# Designing a minibinder against cytokinin riboside 5'-monophosphate phosphoribohydrolase

A glutamate on the C-terminal helix marked this site on cytokinin riboside 5'-monophosphate phosphoribohydrolase from Pseudomonadota. Beyond it ran an alanine-rich helical face, and nearby lay a loop aspartate and the lysine-bearing N-terminus. All structures and outcomes here came from a model and remain unmeasured predictions.

Target sequence: MKKNTPAVCVFCGSLPGKNPKYTETARRLGTLIGEQGYRLVFGAGAVGLMGEVARAAQAAHAPVTGIIPRFLRSHEPPLETAEKLIFTTHMQERKQRMLHLADAFVLLPGGIGTLDEFFEVVVEGQLHVHKKPIVLINQDNFYVPLIKLLDHIVAEGFAHGNINALYHLATDADEAMDIVSTALSAGEASAAEDILQD

Starting binder, 89 residues: MSLAERIEDLLERLARAIARAYRALRRSGSGRDRRRYRRRLRRLFRAFYRLAMREGRAAAIRSFRRLIRRADPRLAGILTVLFEDFVDE

Modelled complex:
């Protein structure tokens, strides 16, 4: 396990979705993670966009770590070729392990589970539990309804401040990984400055 | 200065700090001091790798070898081996 390599955590659907470009973007994202020398942290699933990201990352030589609750093994077959599989007791532990291991989060299109994960990392960023970059890939406007809901929440007075500052939007995998690499480099530069001060 | 220039400056400074930490580790007489300097050395390796690896593992190793040789040519060989081992942990 290459524990010193920066990790990109990907949240995405366990299904492929209707638009074939969802799969294309997932594959491109996995390839970029490997080509840029990162490791992948993901939900362990062998199917849907989740499987596509992981297989593409493996083909590009990224170490791949999957994290899955034991009870989901029969419903979401894990990718057996993953370099490491971590089995957890429950969903909360899965999310905490993914948050702990990741240096950045990238979201592809997905279902309710993907949104659960999105809000987990956004809320923890809002509460200053972490400062890790969060990138939402709005492939073919998939996330426009979510963005409208967030705007509505602000307009109705249930959110203070600029909720859209808690995450980044990208249109594709290339833009997403540009945002990730820049944010990680800036953060690592700040950390290095701190270490060098003694 | 640009982020790229800032990163290169930091990598040079990290290489010098790595050489200093390793020399201190080698001169340490107490187990406490050896553990202290070993921890600092590993923190410096991690910071160097994470900054340098944006172009991949191979590029990070080449950058480390180049800069550590400038910082302490006599230790460059051993420190490069130790860095490679660290990266692959």
């Amino acid at each position: 396990m290459k524990k010193n390599t920066p990790a990109v955590c990907v949240f995405c659907g366990s299904l492929p979705g209707k638009n074939p470009k969802y799969t294309e973007t997932a594959r491109r994202l996995g390839t970029l993670i490997g080509e840029q020398g990162y490791r992948l942290v993901f939900g362990a699933g062998a199917v849907g966009l989740m499987g596509e990201v992981a297989r593409a990352a493996q083909a590009a030589h990224a170490p791949v770590t999957g994290i899955i609750p034991r009870f989901l093994r029969s419903h979401e077959p894990p990718l057996e070729t993953a370099e490491k599989l971590i089995f957890t007791t429950h969903m909360q532990e899965r999310k905490q392990r993914m948050l702990h291991l990741a240096d950045a989060f990238v979201l592809l299109p997905g279902g309710i589970g993907t949104l659960d994960e999105f809000f987990e990392v956004v809320v923890e960023g809002q509460l200053h539990v972490h400062k890790k970059p969060i990138v939402l890939i709005n492939q073919d406007n998939f996330y426009v309804p979510l963005i409208k809901l967030l705007d509505h929440i602000v307009a109705e007075g249930f959110a203070h401040g600029n909720i859209n500052a808690l995450y980044h939007l990208a249109t594709d995998a290339d833009e997403a990984m540009d945002i990730v690499s820049t944010a990680l480099s800036a953060g690592e530069a700040s950390a290095a400055e701190d270490i060098l001060q003694d | 200065m640009s982020l790229a220039e800032r990163i290169e400056d930091l990598l040079e400074r990290l290489a010098r700090a790595i050489a200093r930490a390793y020399r201190a580790l080698r001169r340490s007489g107490s187990g406490r001091d050896r553990r202290r300097y070993r921890r600092r050395l590993r923190r410096l390796f991690r910071a160097f790798y994470r900054l340098a690896m944006r172009e991949g593992r191979a590029a990070a190793i080449r950058s480390f070898r180049r800069l550590i040789r400038r910082a302490d040519p006599r230790l460059a060989g051993i420190l490069t081996v130790l860095f490679e081992d660290f990266v692959d942990e």

Each design was compared with its parent, the best design up to that point. All substitutions were in the binder.

## Design 1: Arg46Gln/Tyr49Gln/Glu89Asp

Arg46 hydrogen-bonded to target Asn4, Tyr49 packed against it, and Glu89 formed a salt bridge with target Lys3. The combination was predicted to be deleterious. The replacements only grazed the target's N-terminus, and binder Arg50 lost its salt bridge to target Asp103. The shorter side chains probably lacked reach.

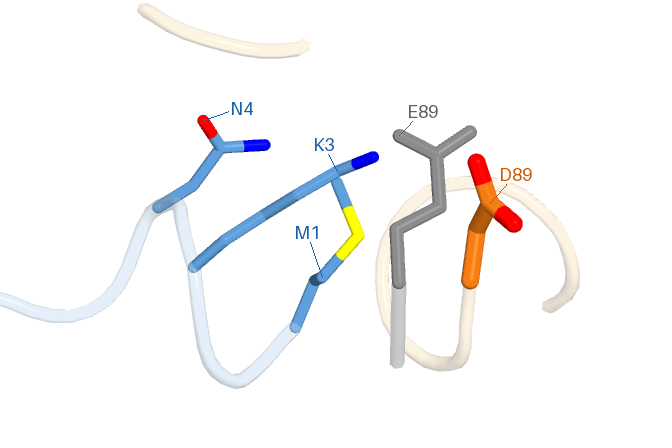
Glu89Asp near target Met1, Lys3 and Asn4, with the old side chain gray, the new one orange and target residues blue. In every panel, a dashed line is a polar contact in that particular model; the text counts only contacts that most of the models share.

## Design 2: Arg43Tyr/Arg50Trp/Leu51Phe

Arg43 brushed target Ile195. Arg50 packed on target Pro6 and Glu188 and formed salt bridges with Asp103 and Glu188, while Leu51 lay against target Glu188 and Ala189. Predicted binding was greatly reduced, and the model found no reliable pose. Lost charge pairing, aromatic crowding or both could have been responsible.

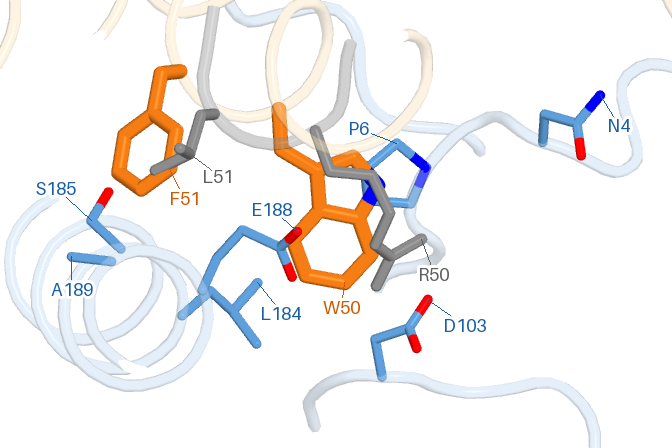
Arg50Trp and Leu51Phe near target Pro6, Asp103, Glu188 and Ala189.

## Design 3: Leu3Phe/Leu10Val/Ala47Tyr

Leu3 rested on target Ala186, Leu10 covered target Ala189, Ala192 and Glu193, and Ala47 scarcely reached target Ile195. The calculation disfavored this design. Phe3 added target Ser185 and Tyr47 packed on target Ala191, Ala192 and Ile195, but Val10 lost Ala192. The shorter valine may have outweighed the added packing, though no substitution was isolated.

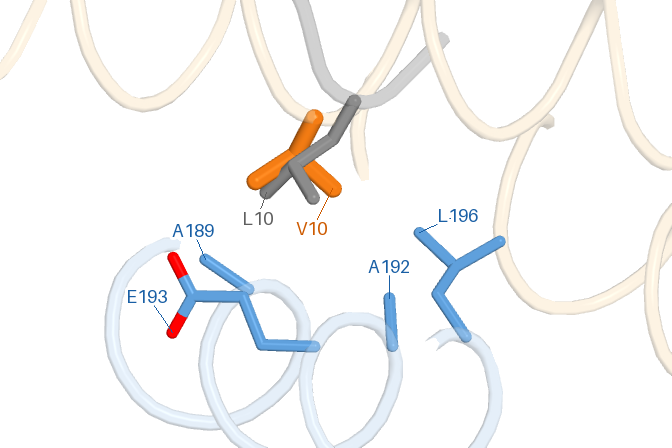
Leu10Val beside target Ala189, Ala192, Glu193 and Leu196.

## Design 4: Ala4Glu/Ala47Ile/Arg54Pro

Ala4 had no lasting target contact, while Ala47 and Arg54 skimmed target Ile195 and Ser185, respectively. Together the substitutions were predicted to be beneficial, and this design became the parent. Ile47 packed on target Ala191, Ala192 and Ile195, and binder Arg43 also settled against Ile195. Glu4 and Pro54 made little or no contact. Fuller nonpolar coverage was a plausible reason, but the credit belonged to the set.

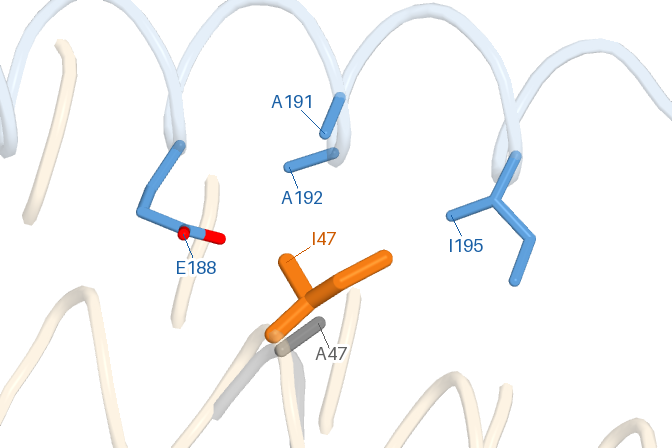
Ala47Ile beside target Glu188, Ala191, Ala192 and Ile195.

## Design 5: Leu10Phe

Leu10 sat against target Ala189, Ala192 and Glu193. With phenylalanine there, the binder was far less likely to bind, by the model, and could not be placed with confidence. Alanines let helices approach closely, so there was probably too little room for a rigid ring.

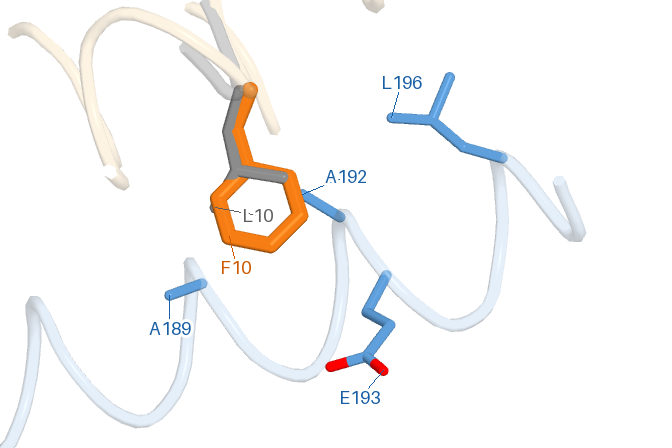
Leu10Phe beside target Ala189, Ala192, Glu193 and Leu196.

## Design 6: Leu3Val/Arg50Lys/Glu89Met

Leu3 lightly touched target Thr182 and Ser185, and Glu89 shared a backbone hydrogen bond with target Lys3. Arg50 engaged target Pro6, Asp103, Glu188 and the Asn4 backbone. The calculation strongly disfavored the trio. Val3 lost contact, while Met89 kept the backbone bond. Lys50 retained its packing and the Asp103 salt bridge but lost the Glu188 bridge and Asn4 bond, and binder Arg46 also released Asn4. A single ammonium group probably could not serve as many partners as arginine's broad guanidinium.

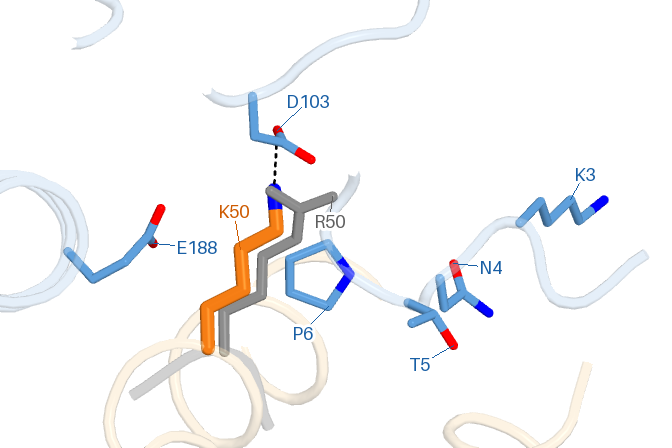
Arg50Lys among target Asn4, Pro6, Asp103 and Glu188.

## Design 7: Arg50Glu

This substitution reversed the charge of the residue bridging target Asp103 and Glu188. It was predicted to be severely deleterious, and no dependable complex emerged. A carboxylate between two target carboxylates would be expected to replace attraction with repulsion.

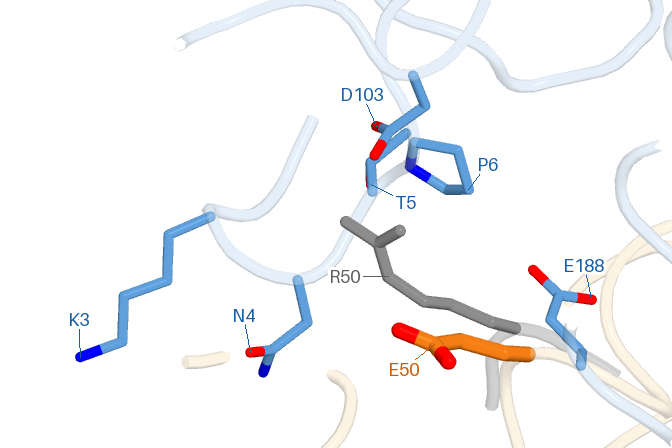
Arg50Glu among target Asn4, Pro6, Asp103 and Glu188.

## Design 8: Ser28Ala/Ile47Ala/Met53Gln

Ser28 made no steady contact, Ile47 covered target Ala191, Ala192 and Ile195, and Met53 packed on target Pro6, Gly37 and Tyr38. Predicted binding was essentially unchanged, and the parent was kept. Ala28 stayed free, and Ala47 gave up its packing. Gln53 kept Pro6 and hydrogen-bonded to the target backbone at Gln36 and Gly37. Those bonds may have offset the loss, or Ile47 may have mattered less than its contacts suggested.

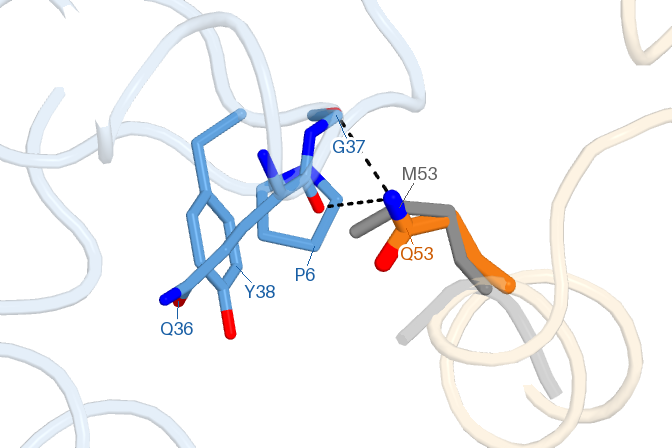
Met53Gln near target Pro6, Gln36, Gly37 and Tyr38.

## Design 9: Leu51Pro

Leu51, in the binder's second helix, packed on target Glu188 and Ala189. Predicted binding fell sharply, leaving no trustworthy pose. Proline lacks both leucine's reach and a backbone amide hydrogen, so it probably removed packing and distorted the helix next to binder Arg50.

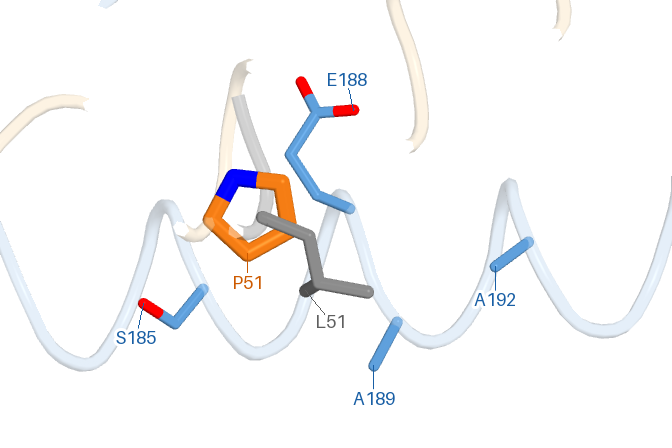
Leu51Pro, overlaid on the parent's pose, near target Ser185, Glu188, Ala189 and Ala192.

## Design 10: Glu4Arg

Glu4, in the first helix, had no persistent target contact. The charge reversal was predicted to be neutral and was not carried forward. Arg4 made no steady contact either, suggesting that charge mattered little here.

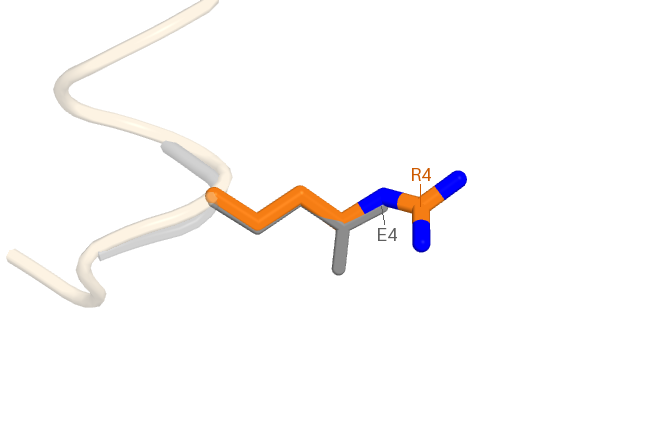
Glu4Arg, with no target residue close enough to be drawn.

## Design 11: Leu14Asn

Leu14 packed against target Ala192 and Leu196. By the model, the variant was much less likely to bind, and its placement was uncertain. A short polar amide probably suited this hydrophobic patch poorly, since it would shed water without finding hydrogen-bond partners.

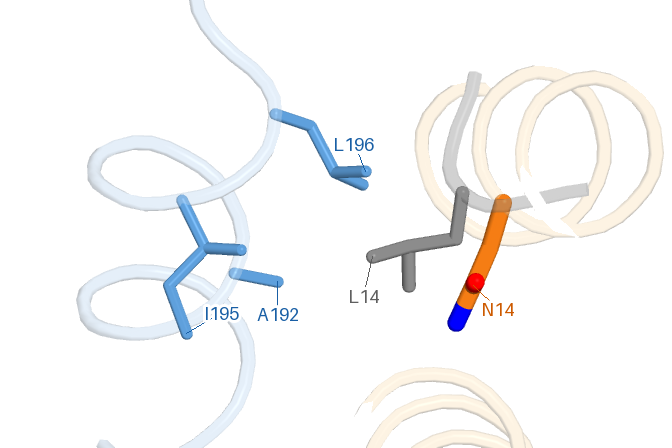
Leu14Asn beside target Ala192, Ile195 and Leu196.

## Design 12: Met53Val

Met53 lay on target Pro6, Gly37 and Tyr38. Predicted binding was improved, and the substitution was carried forward. Val53 kept Pro6 and Gly37 but not Tyr38. Binder Arg46 gained a hydrogen bond to the target Lys3 backbone, while binder Arg50 lost its bond to the Asn4 backbone. A compact, less flexible side chain may have seated more easily, although the contacts gave no clear explanation.

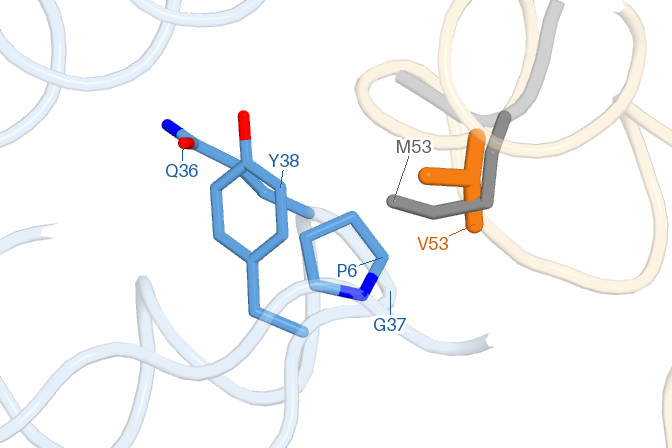
Met53Val near target Pro6, Gln36, Gly37 and Tyr38.

## Design 13: Glu12Pro

Glu12 sat in the first helix without a stable target contact. The calculation neither favored nor disfavored proline, so the parent stayed. Pro12 also made no contact, while binder Leu3 gained packing on target Ser185 and Ala186. The model apparently tolerated this proline, despite its usual cost to a helix.

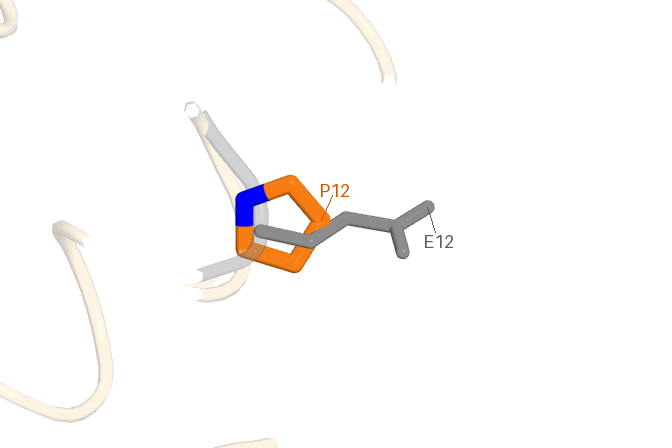
Glu12Pro, with no target residue within drawing range.

## Design 14: Ile78Pro

Ile78, in the fourth helix, had no steady contact with the target. The substitution was favored by the calculation and gave the new parent. Pro78 made no contact either, and no interactions changed elsewhere, so the interface did not explain the gain.

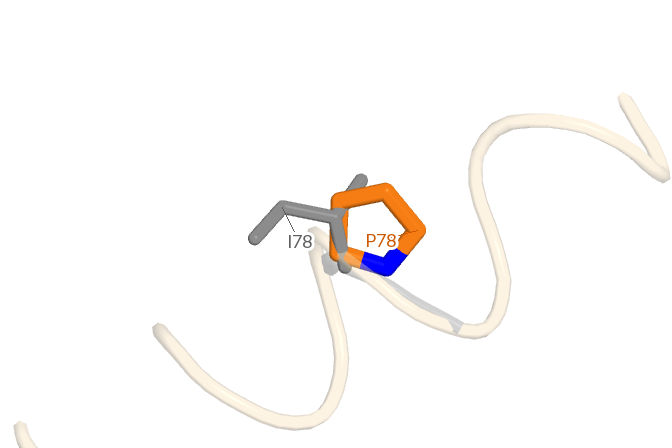
Ile78Pro, with no target residue near enough to appear.

## Design 15: Arg6Glu/Arg46Lys/Arg50Gln

Arg6 paired with target Glu193, Arg46 hydrogen-bonded to target Asn4 and the Lys3 backbone, and Arg50 bridged target Asp103 and Glu188. Replacing all three was predicted to be highly deleterious. Glu6 put like charge near Glu193, Lys46 only grazed Asn4, and Gln50 kept its packing but neither salt bridge. Binder Arg13 picked up a bridge to Glu193, apparently too little to offset these losses.

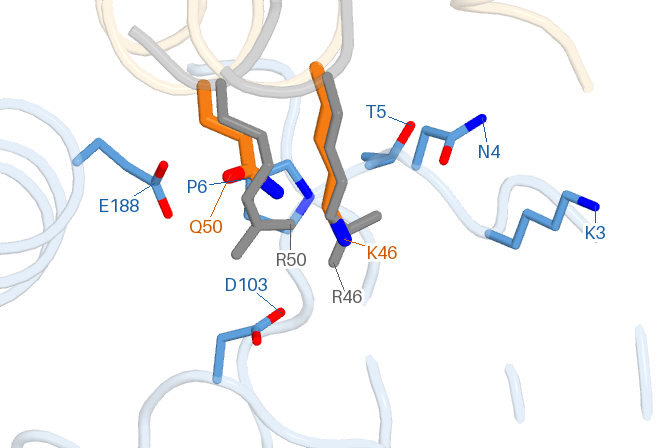
Arg50Gln and Arg46Lys near target Lys3, Asn4, Asp103 and Glu188.

## Design 16: Phe86Val

Phe86 packed on target Asn4 and hydrogen-bonded to it through the binder's backbone. Predicted binding was reduced. Val86 kept the bond but not the packing, and binder Glu89 lost its backbone bond to target Lys3. Although binder Arg46 and Arg50 added contacts with Asn4, the ring had probably helped hold the two chain ends together.

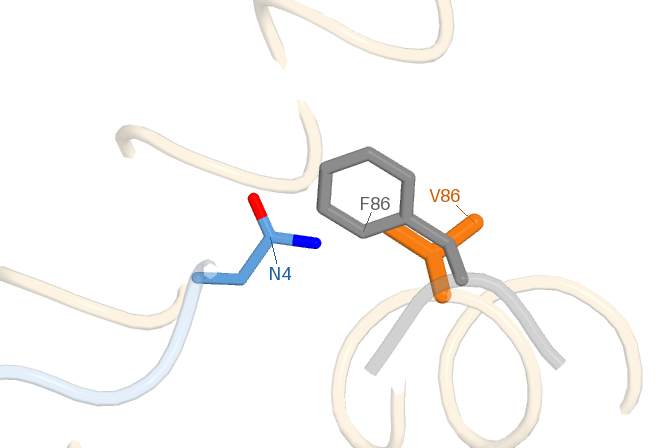
Phe86Val beside target Asn4.

## Design 17: Leu10Ile

Leu10 spanned target Ala189, Ala192 and Glu193. Its isomer left the binder less likely to bind, by the model. Like valine earlier, Ile10 missed Ala192. Several other contacts shifted, and binder Arg40 lost its hydrogen bond to the target Ile195 backbone. Branching close to the backbone probably fitted this surface less well than leucine's shape.

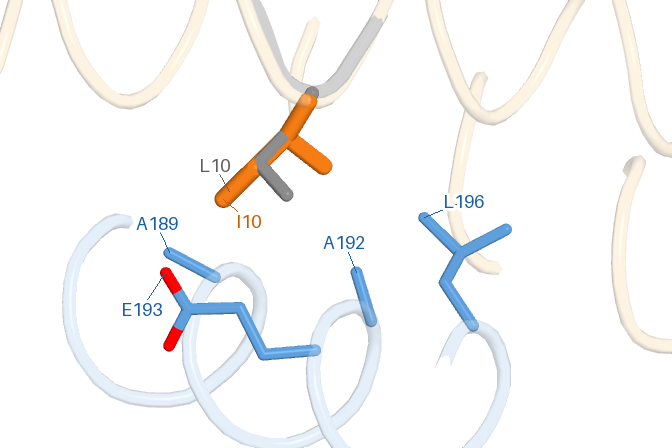
Leu10Ile beside target Ala189, Ala192, Glu193 and Leu196.

## Design 18: Ala17Leu/Gly56Glu/Glu89Asp

Ala17 brushed target Leu196, Gly56 skimmed target Glu35 and Gly37, and Glu89 bonded backbone to backbone with target Lys3. This combination was strongly disfavored by the calculation. Leu17 packed on Leu196 and Asp89 added a salt bridge to Lys3, but binder Arg40 and Arg46 lost their bonds to the target backbone. Glu56 lay near the like-charged Glu35. Added bulk or the loss of a flexible loop glycine may have shifted the binder, but the cause was not isolated.

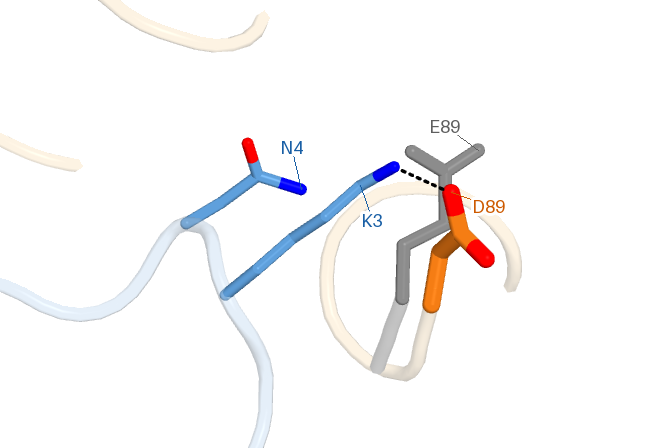
Glu89Asp beside target Lys3 and Asn4.

## What the target wants from a binder

The best design overall was Design 14, carrying Ala4Glu/Ala47Ile/Met53Val/Arg54Pro/Ile78Pro. Its modelled interface was confident, and predicted binding was greatly improved over the start.

Final sequence: MSLEERIEDLLERLARAIARAYRALRRSGSGRDRRRYRRRLRRLFRIFYRLAVPEGRAAAIRSFRRLIRRADPRLAGPLTVLFEDFVDE

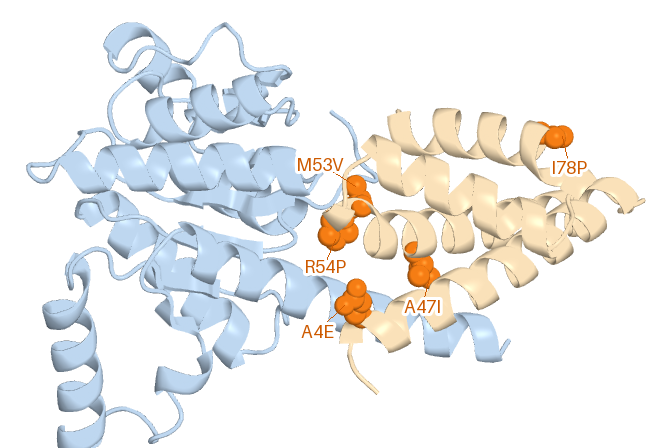
The final complex, with the target pale blue, the binder pale orange and side chains that differ from the start as orange spheres.

Along the target's helix, from Glu188 to Leu196, the predictions favored aliphatic packing, especially by binder Leu10, Leu14 and Leu51. Position 10 preferred leucine to both a ring and a β-branched side chain. Ile47 added coverage, though its own contribution remained unresolved.

Between target Asp103 and Glu188, the calculations favored arginine at binder position 50. Every design replacing it fared far worse, although only glutamate was tested alone. Binder Arg6 paired similarly with target Glu193.

At the target's N-terminal end, the model favored compact Val53 against Pro6 and aromatic Phe86 against Asn4. Binder Arg46, Tyr49 and Glu89 completed this patch, but were changed only in combinations.

The predictions argued against an acid at binder position 50, a polar residue at 14, proline at 51 and a smaller side chain at 86. Proline was tolerated at 12 and favored at 78, both outside the interface, so its predicted effect depended on where it sat.